# Tuning a nanobody against a Rheinheimera STAS domain

The surface this nanobody covers is a mostly helical face of a STAS domain-containing protein from Rheinheimera, with exposed aromatic and aliphatic side chains among polar and charged ones. Nothing here has been assayed: all structures and effects on binding are model predictions.

Target sequence: MSVQITPKADFLVVEFGHDLTIFTVRDCYEALKKLTSMTMEKVILDLSAVNDFDSSGVQLVLWVMQHHKDKNFTLTHSENPAVSRVFQLYSLDFTSDAAAI

Starting nanobody: EVQLVESGGGLVQPGGSLRLSCAASDYTYIIVGAGWYRQAPGKGREFVAAIDFTGSTNYADSVKGRFTISRDNSKNTVYLQMNSLRAEDTAVYYCAANLYNGEIRRYWGQGTQVTVSS

In silico complex, binder last:
């Protein structure tokens, strides 16, 4: 399964599988629709099992957070190298942008 | 159109502290990454600090150990805690952020003045 949602006492854990890529994001998207019907406010996005991650995976994570603004998302294990390198591509321009102003 | 709104600037004595805030005006936007820049009178704009989506941070050498960048995703806000302020920290501070709303685009705030003076 590309993603698993596990209810805990007062929060949800969303565990992603090994691949969070263009080949799996549709399955993740369909499974994550369930969050609409879940009332818990706190959601942990667990990236510890992810081995393969691309720009489609980034878009899925951003999408789920944008579409469920009623929830408080926390990313865990995002320092996982497969994940952190891709997120850094979307954020690393800040040091190079000083001259462009 | 979404705007980045800075606040928290002002006048402070040397050795004092200030906390700057930067918030996206539209809740539907997600802050993917953000940073602070500053420009002193007669000087070019320089990098101060940045934080990425995972919370990883980077600092200019001149502020390392004194300034701390952080984010609160539930408030869609980025903060710059400035401690042990010095006269050379006097500048207009600008927030910049990559914001997501279907696509990722870079936005800049209008700036907030920080003045360190006895």
């Amino acid at each position: 399964m590309s993603v698993q949602i596990t209810p805990k006492a007062d929060f949800l854990v969303v565990e992603f599988g090994h691949d969070l890529t263009i080949f799996t994001v549709r399955d993740c998207y369909e499974a994550l629709k369930k969050l609409t019907s879940m009332t818990m406010e706190k959601v942990i996005l667990d990236l510890s099992a992810v081995n393969d991650f691309d720009s489609s995976g980034v878009q899925l994570v951003l999408w789920v957070m944008q579409h469920h603004k009623d929830k408080n998302f926390t990313l865990t294990h995002s320092e996982n190298p497969a994940v952190s390198r891709v997120f850094q591509l979307y954020s690393l321009d800040f040091t190079s942008d000083a001259a462009a102003i | 159109e979404v705007q980045l709104v800075e606040s928290g600037g002002g006048l402070v004595q040397p050795g004092g502290s200030l906390r700057l805030s930067c918030a996206a005006s539209d809740y539907t936007y997600i802050i993917v990454g953000a940073g602070w820049y500053r420009q002193a009178p007669g000087k070019g704009r320089e990098f101060v600090a940045a934080i990425d989506f995972t919370g990883s941070t980077n600092y200019a050498d001149s502020v390392k150990g004194r300034f701390t960048i952080s984010r609160d995703n539930s408030k869609n806000t980025v903060y710059l805690q400035m401690n042990s302020l010095r006269a050379e920290d006097t500048a207009v501070y600008y927030c910049a952020a990559n914001l997501y709303n279907g696509e990722i685009r870079r936005y800049w705030g209008q700036g907030t003045q920080v003045t360190v003076s006895s």

Numbering runs sequentially along each chain, without an antibody scheme. At the start, the binder's CDR1 lies along target Leu62, Met65, Gln66 and Lys69, CDR2 reaches target Leu75 and Phe87, and CDR3 and the framework meet around target Phe94. Each design modifies the incumbent, the best so far, and is compared with it.

## Design 1: CDR1 positions 28 and 30

The changes are threonine 28 to serine and isoleucine 30 to asparagine. Thr28 makes a backbone hydrogen bond to target Gln66, while Ile30 rests against target Met65, Gln66 and Lys69.

When it comes to this pair, predicted binding gets worse. No reliable pose emerges, but polar asparagine may be a poor partner for the target's methionine. The start remains the incumbent.

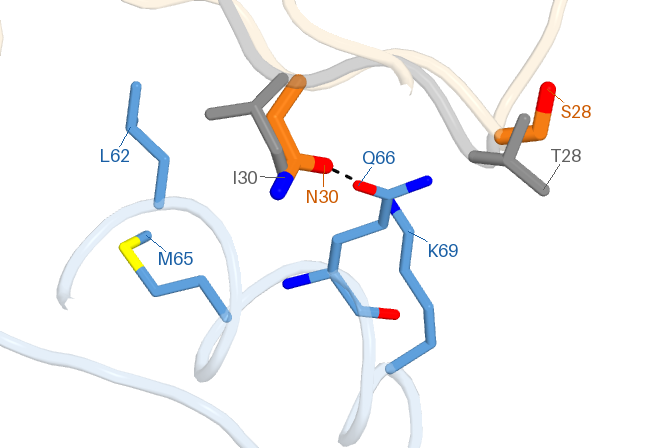
Threonine 28 to serine and isoleucine 30 to asparagine near target Met65, Gln66 and Lys69, with old side chains gray, new ones orange and target residues blue. Only one of the repeated predictions is pictured each time, with dashes for its possible hydrogen bonds; the discussion ignores those that don't recur across predictions.

## Design 2: CDR2 position 54 and CDR3 position 100

Here we have threonine 54 to tryptophan and tyrosine 100 to leucine. Thr54 touches target Ser78 and Phe87, and Tyr100 lies on target Leu62 and Gln66.

Summary for these changes: a large predicted setback. The complex cannot be modelled with confidence. Tryptophan could be too bulky, or leucine could cover less than the tyrosine ring. Both are dropped.

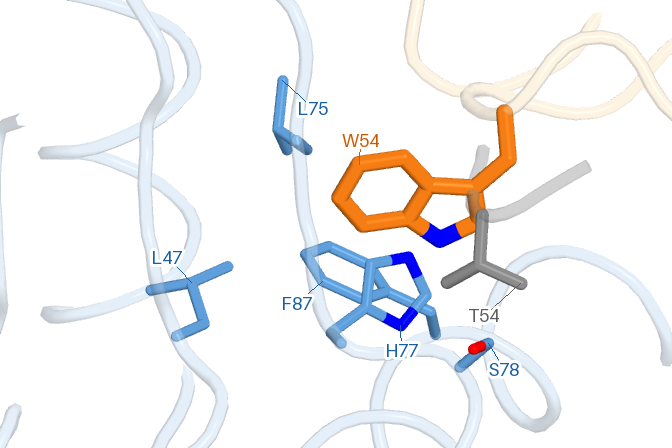
Threonine 54 to tryptophan near target Leu75, His77, Ser78 and Phe87.

## Design 3: CDR3 positions 101 and 104

This design pairs asparagine 101 to glutamine with isoleucine 104 to threonine. Asn101 hydrogen-bonds to target Gln66, and Ile104 contacts target Leu62 and Tyr90.

Here's the takeaway: modelled binding deteriorates. The pose is uncertain, though threonine plausibly offers too little nonpolar surface for those hydrophobic neighbors. The incumbent stays.

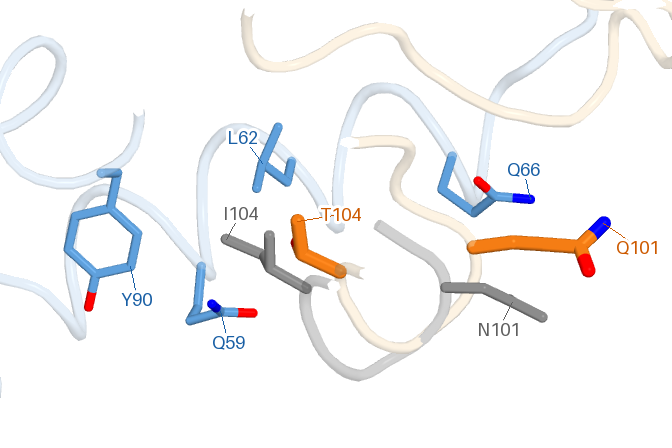
Asparagine 101 to glutamine and isoleucine 104 to threonine beside target Leu62, Gln66 and Tyr90.

## Design 4: CDR1 position 32 and CDR3 position 98

Take valine 32 to threonine with asparagine 98 to tyrosine. Val32 sits against target Leu62 and Tyr90. Asn98 hydrogen-bonds to the backbone of target Tyr90 and touches target Phe94.

Predicted affinity turns out lower, with no dependable pose. A hydroxyl in a greasy spot could be costly, as could replacing a compact hydrogen-bonding amide with a ring. Neither change is kept.

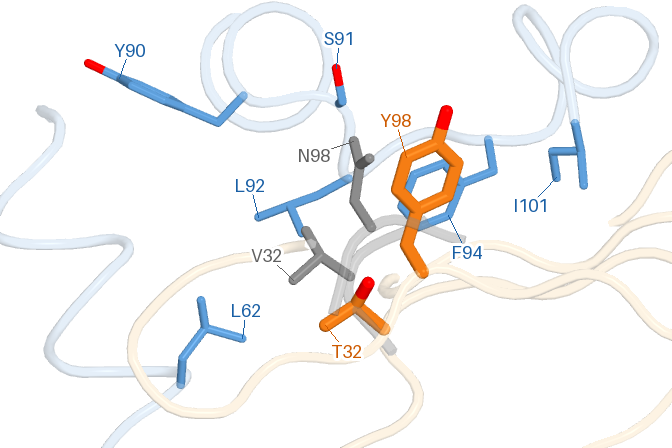
Valine 32 to threonine and asparagine 98 to tyrosine near target Leu62, Tyr90 and Phe94.

## Design 5: CDR1 position 32 and CDR3 position 100

The changes are valine 32 to isoleucine and tyrosine 100 to phenylalanine. Both original residues touch target Leu62, with Val32 also meeting target Tyr90 and Tyr100 meeting target Gln66.

This variant is expected to lose affinity. Its placement is unresolved, so it is unclear whether the added carbon or the missing hydroxyl matters. The start still stands.

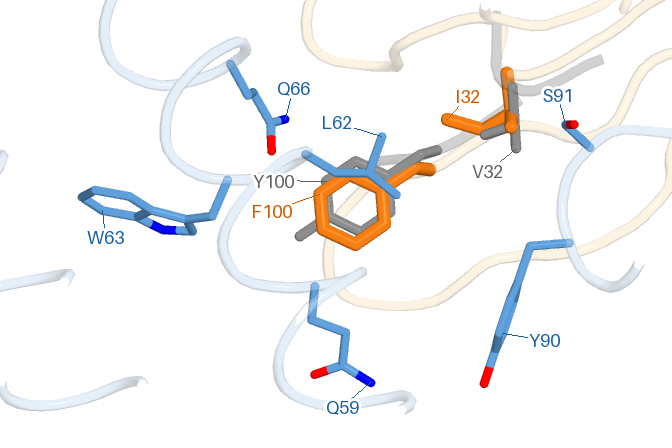
Valine 32 to isoleucine and tyrosine 100 to phenylalanine near target Leu62, Trp63, Gln66 and Tyr90.

## Design 6: CDR1 position 33 and CDR3 position 97

Now consider glycine 33 to serine and alanine 97 to proline. Gly33 only grazes target Ser91 and Phe94, and Ala97 grazes that same phenylalanine.

If these are applied, predicted binding goes down sharply. There is no trustworthy pose to inspect. Proline removes a backbone NH and might distort the base of CDR3, though serine could contribute. Both are discarded.

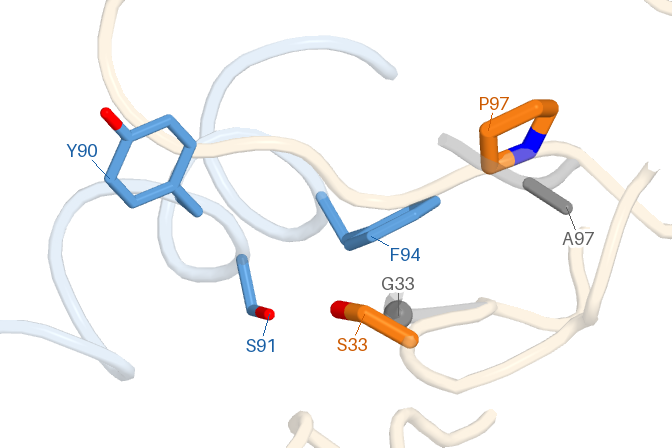
Glycine 33 to serine and alanine 97 to proline, laid onto the earlier design's pose near target Tyr90, Ser91 and Phe94.

## Design 7: CDR1 position 33 and CDR3 position 106

This design combines glycine 33 to alanine with arginine 106 to lysine. Gly33 has only glancing contact with target Ser91 and Phe94. Arg106 leans on target Phe94 and forms a salt bridge with target Asp97.

For this combination, predicted binding gets better. Ala33 settles against target Ser91, and Lys106 keeps the salt bridge, although binder Tyr37 loses its hold on target Phe94. The new methyl may fill a small gap, but either change could be responsible. This becomes the incumbent.

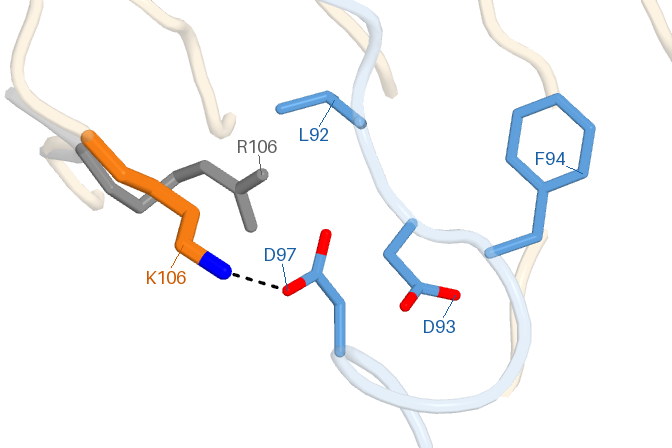
Arginine 106 to lysine beside target Asp93, Phe94 and Asp97.

## Design 8: CDR1 position 30 and CDR2 position 53

The changes are isoleucine 30 to leucine and phenylalanine 53 to tyrosine. Ile30 spans target Met65, Gln66 and Lys69. Phe53 nestles among target Val61, Leu62, Met65, Leu75 and Phe87.

In summary, this is a major predicted setback. Leu30 retains only target Met65, and Tyr53 only target Leu75 and Phe87. A hydroxyl probably suits this oily patch badly, and leucine's different branching may also hurt. Design 7 stays.

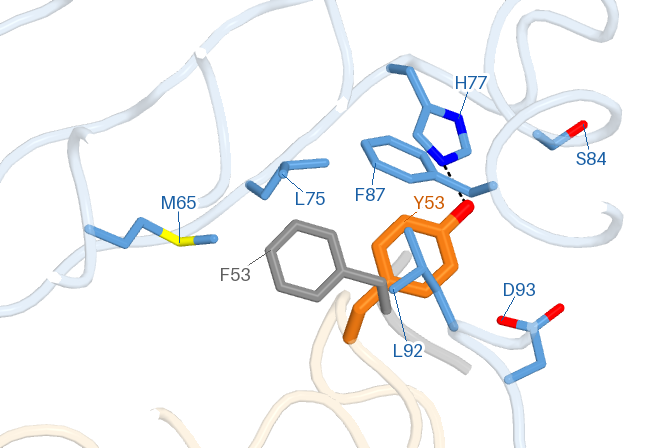
Phenylalanine 53 to tyrosine near target Met65, Leu75 and Phe87.

## Design 9: CDR2 positions 50 and 53

Here alanine 50 to valine accompanies phenylalanine 53 to leucine. Ala50 touches target Phe94, and Phe53 occupies the hydrophobic patch around target Met65, Leu75 and Phe87.

The takeaway is that computed binding improves. Val50 stays on target Phe94, Leu53 holds Met65, Leu75 and Phe87, and binder Tyr37 regains its hydrogen bond to the Phe94 backbone. Together, the larger and smaller replacements may seat the binder more snugly. Both carry forward.

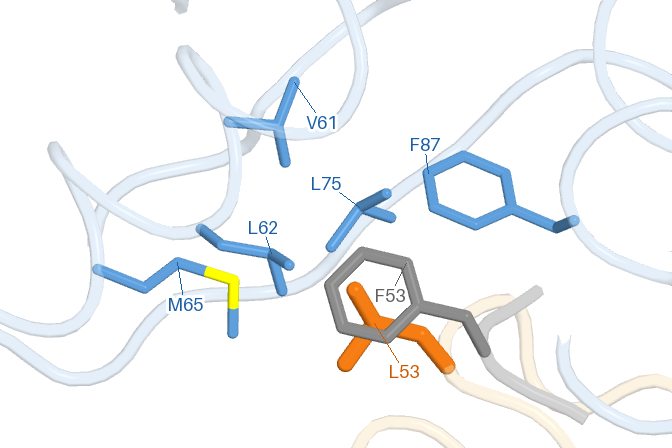
Phenylalanine 53 to leucine among target Val61, Leu62, Met65, Leu75 and Phe87.

## Design 10: CDR1 positions 29 and 33

The pair is tyrosine 29 to asparagine and alanine 33 to isoleucine. Tyr29 skims target Lys69, and Ala33 abuts target Ser91.

Modelled affinity comes out lower. Asn29 remains peripheral, while Ile33 reaches target Tyr90, Ser91 and Phe94. However, binder Val32 loses its contact with Tyr90, and binder Asn98 its hydrogen bond there, suggesting that isoleucine crowds its neighbors. Design 9 remains the incumbent.

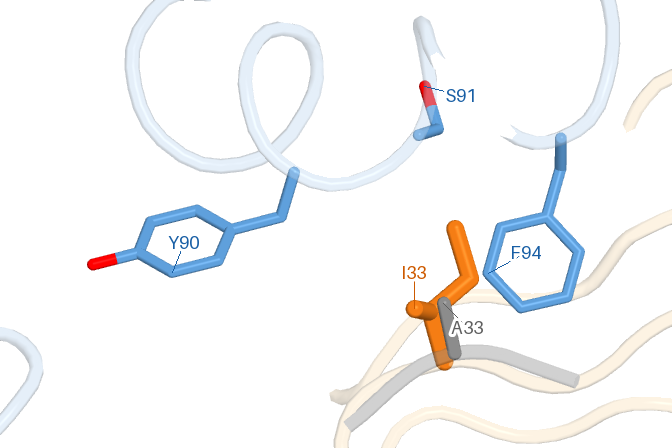
Alanine 33 to isoleucine beside target Tyr90, Ser91 and Phe94.

## Design 11: CDR3 positions 102 and 104

These changes are glycine 102 to leucine and isoleucine 104 to leucine. Gly102 brushes target Gln59 and Gln66, and Ile104 rests on target Tyr90.

The variant is predicted to lose much affinity. Leu104 keeps its partner, Leu102 finds no lasting one, and binder Tyr27 and Ile30 lose contacts with target Lys69. The loop may need glycine's flexibility, though the contacts alone do not explain so large a drop. Both are dropped.

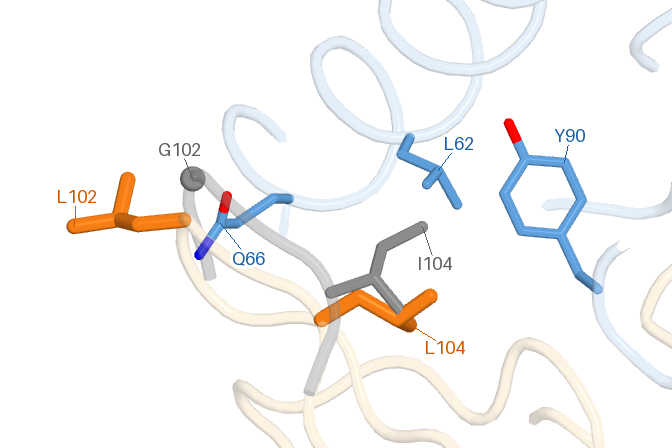
Glycine 102 to leucine and isoleucine 104 to leucine near target Leu62, Gln66 and Tyr90.

## Design 12: CDR1 position 35 and CDR2 position 58

Take glycine 35 to glutamate with asparagine 58 to glutamine. Gly35 lightly touches target Phe94, as Asn58 does target Thr95.

With these applied, expected binding goes down steeply. Glu35 hydrogen-bonds to target Thr95 and Gln58 makes no stable contact, while binder Tyr37 and Phe47 both lose target Phe94. The charged side chain likely intrudes on the space that receives this ring. The incumbent is unchanged.

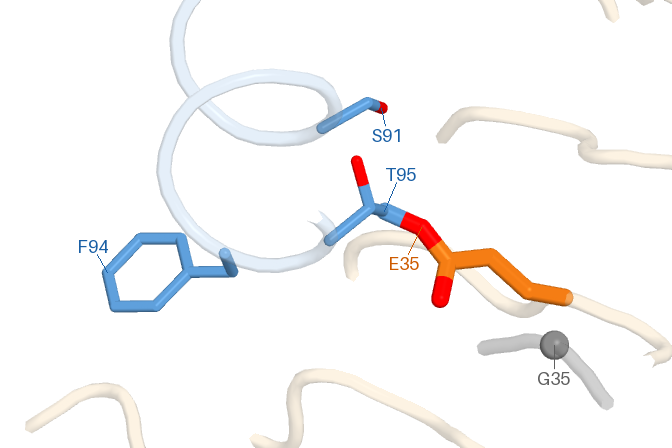
Glycine 35 to glutamate near target Ser91, Phe94 and Thr95.

## Design 13: CDR1 positions 29 and 32

The changes are tyrosine 29 to threonine and valine 32 to alanine. Tyr29 is marginally in contact with target Lys69, while Val32 bridges target Leu62 and Tyr90.

As for this pair, predicted binding gets worse. Thr29 stays at the fringe, and Ala32 loses Tyr90 and scarcely reaches Leu62. Alanine is probably too short to span them. Design 9 stays.

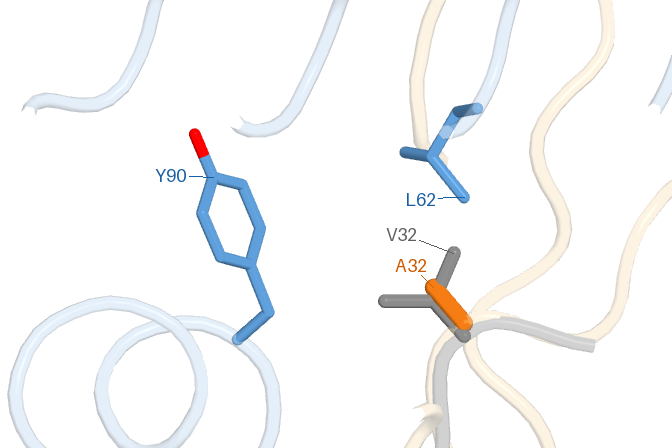
Valine 32 to alanine beside target Leu62 and Tyr90.

## Design 14: CDR1 position 30 and CDR2 position 54

This design joins isoleucine 30 to valine and threonine 54 to valine. Ile30 contacts target Met65, Gln66 and Lys69, and Thr54 now lies against target His77 and Phe87.

Summary for the pair: a predicted improvement. Val30 keeps Met65 and Gln66, Val54 adds target Leu75, and binder Tyr29 gains a backbone hydrogen bond to Lys69. Swapping threonine's hydroxyl for a methyl plausibly suits the hydrophobic patch, though neither change is tested alone. This is the new incumbent.

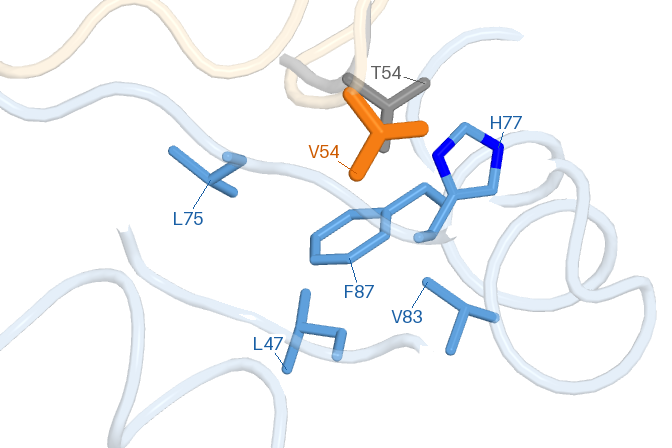
Threonine 54 to valine near target Leu75, His77 and Phe87.

## Design 15: CDR2 position 58 and CDR3 position 101

Here we have asparagine 58 to glutamate and asparagine 101 to tyrosine. Asn58 now rests on target Thr95, and Asn101 hydrogen-bonds to target Gln66.

The takeaway: modelled binding holds roughly steady. Glu58 keeps Thr95, and Tyr101 lies against Gln66 without the hydrogen bond. Binder Thr28 also loses its backbone bond to Gln66, so ring packing may be compensating for polar contacts. Design 14 stays.

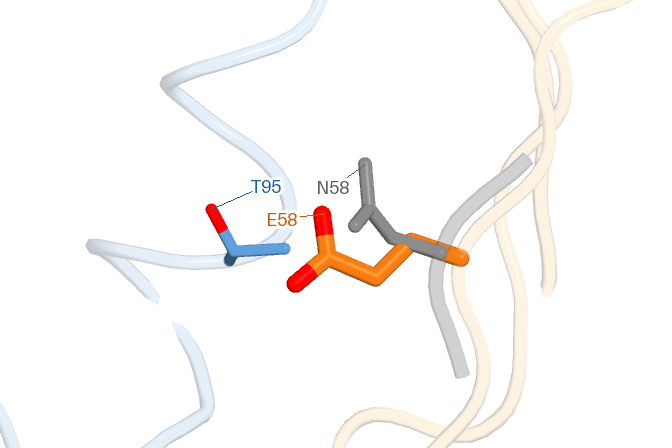
Asparagine 58 to glutamate beside target Thr95.

## Design 16: CDR2 positions 56 and 58

The changes are serine 56 to glycine and asparagine 58 to glutamate. Ser56 grazes target His77 and Ser84, while Asn58 touches target Thr95.

Predicted affinity turns out essentially unchanged. Gly56 has no persistent contact, Glu58 stays on Thr95, and binder Val54 gains a backbone hydrogen bond to His77. Glycine may let the loop adjust, but with no net benefit here. The incumbent remains.

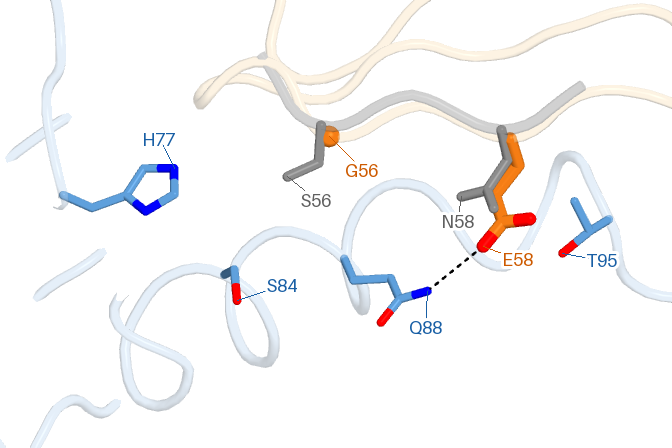
Serine 56 to glycine and asparagine 58 to glutamate near target His77, Ser84 and Thr95.

## Design 17: CDR2 position 56 and CDR3 position 101

This design pairs serine 56 to glycine with asparagine 101 to tyrosine. Ser56 sits loosely by target His77 and Ser84, and Asn101 is hydrogen-bonded to target Gln66.

The variant is expected to gain affinity. Gly56 again has no steady partner, Tyr101 lies on Gln66, and binder Asp52 now meets target Phe87. Each change was neutral alongside Glu58, so they may help only together, or glutamate may have masked a benefit. Both are kept.

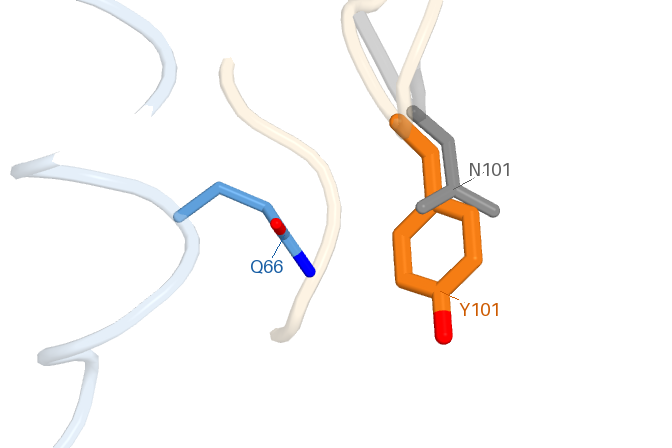
Asparagine 101 to tyrosine beside target Gln66.

## What this target wants from a binder

Design 17 is the best overall, predicted to bind far better than the start and with a confidently modelled interface. It carries Val30, Ala33, Val50, Leu53, Val54, Gly56, Tyr101 and Lys106.

Final nanobody: EVQLVESGGGLVQPGGSLRLSCAASDYTYVIVAAGWYRQAPGKGREFVAVIDLVGGTNYADSVKGRFTISRDNSKNTVYLQMNSLRAEDTAVYYCAANLYYGEIRKYWGQGTQVTVSS

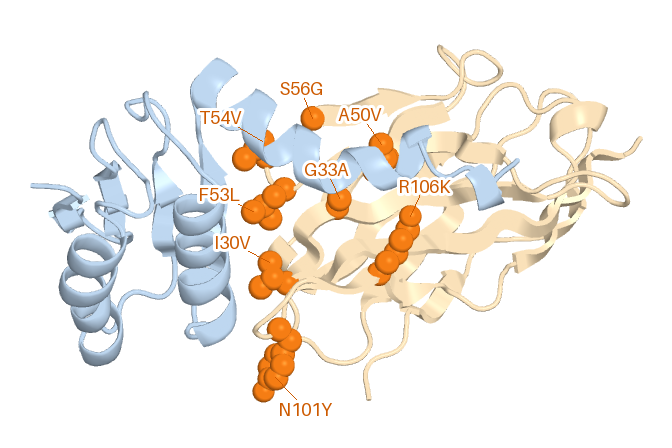
The whole final complex, with the target pale blue, the binder pale orange and side chains that differ from the start as orange spheres.

The predictions favor closely fitted nonpolar side chains, though paired changes make individual preferences tentative. Target Phe94 is cradled by binder Tyr37, Phe47, Val50 and Ala96, with Gly35 leaving room. The patch around target Met65, Leu75 and Phe87 suits binder Leu53 and Val54. Target Leu62 and Tyr90 are served by binder Val32 and Ile104, and target Ser91 by a small Ala33.

Around target Gln66, the models favor binder Val30 and tyrosines at 100 and 101. Polar anchors complete the interface: the CDR1 backbone bonds to target Lys69, binder Asn98 to the target Tyr90 backbone, and positively charged binder Lys106 pairs with target Asp93 and Asp97.

The same predictions argue against polar groups at binder positions 30, 32, 53 and 104, bulk at 33, 54 and 98, proline at 97, and replacing glycine with glutamate at 35 or leucine at 102. An added contact seems worthwhile only when it leaves the surrounding packing intact.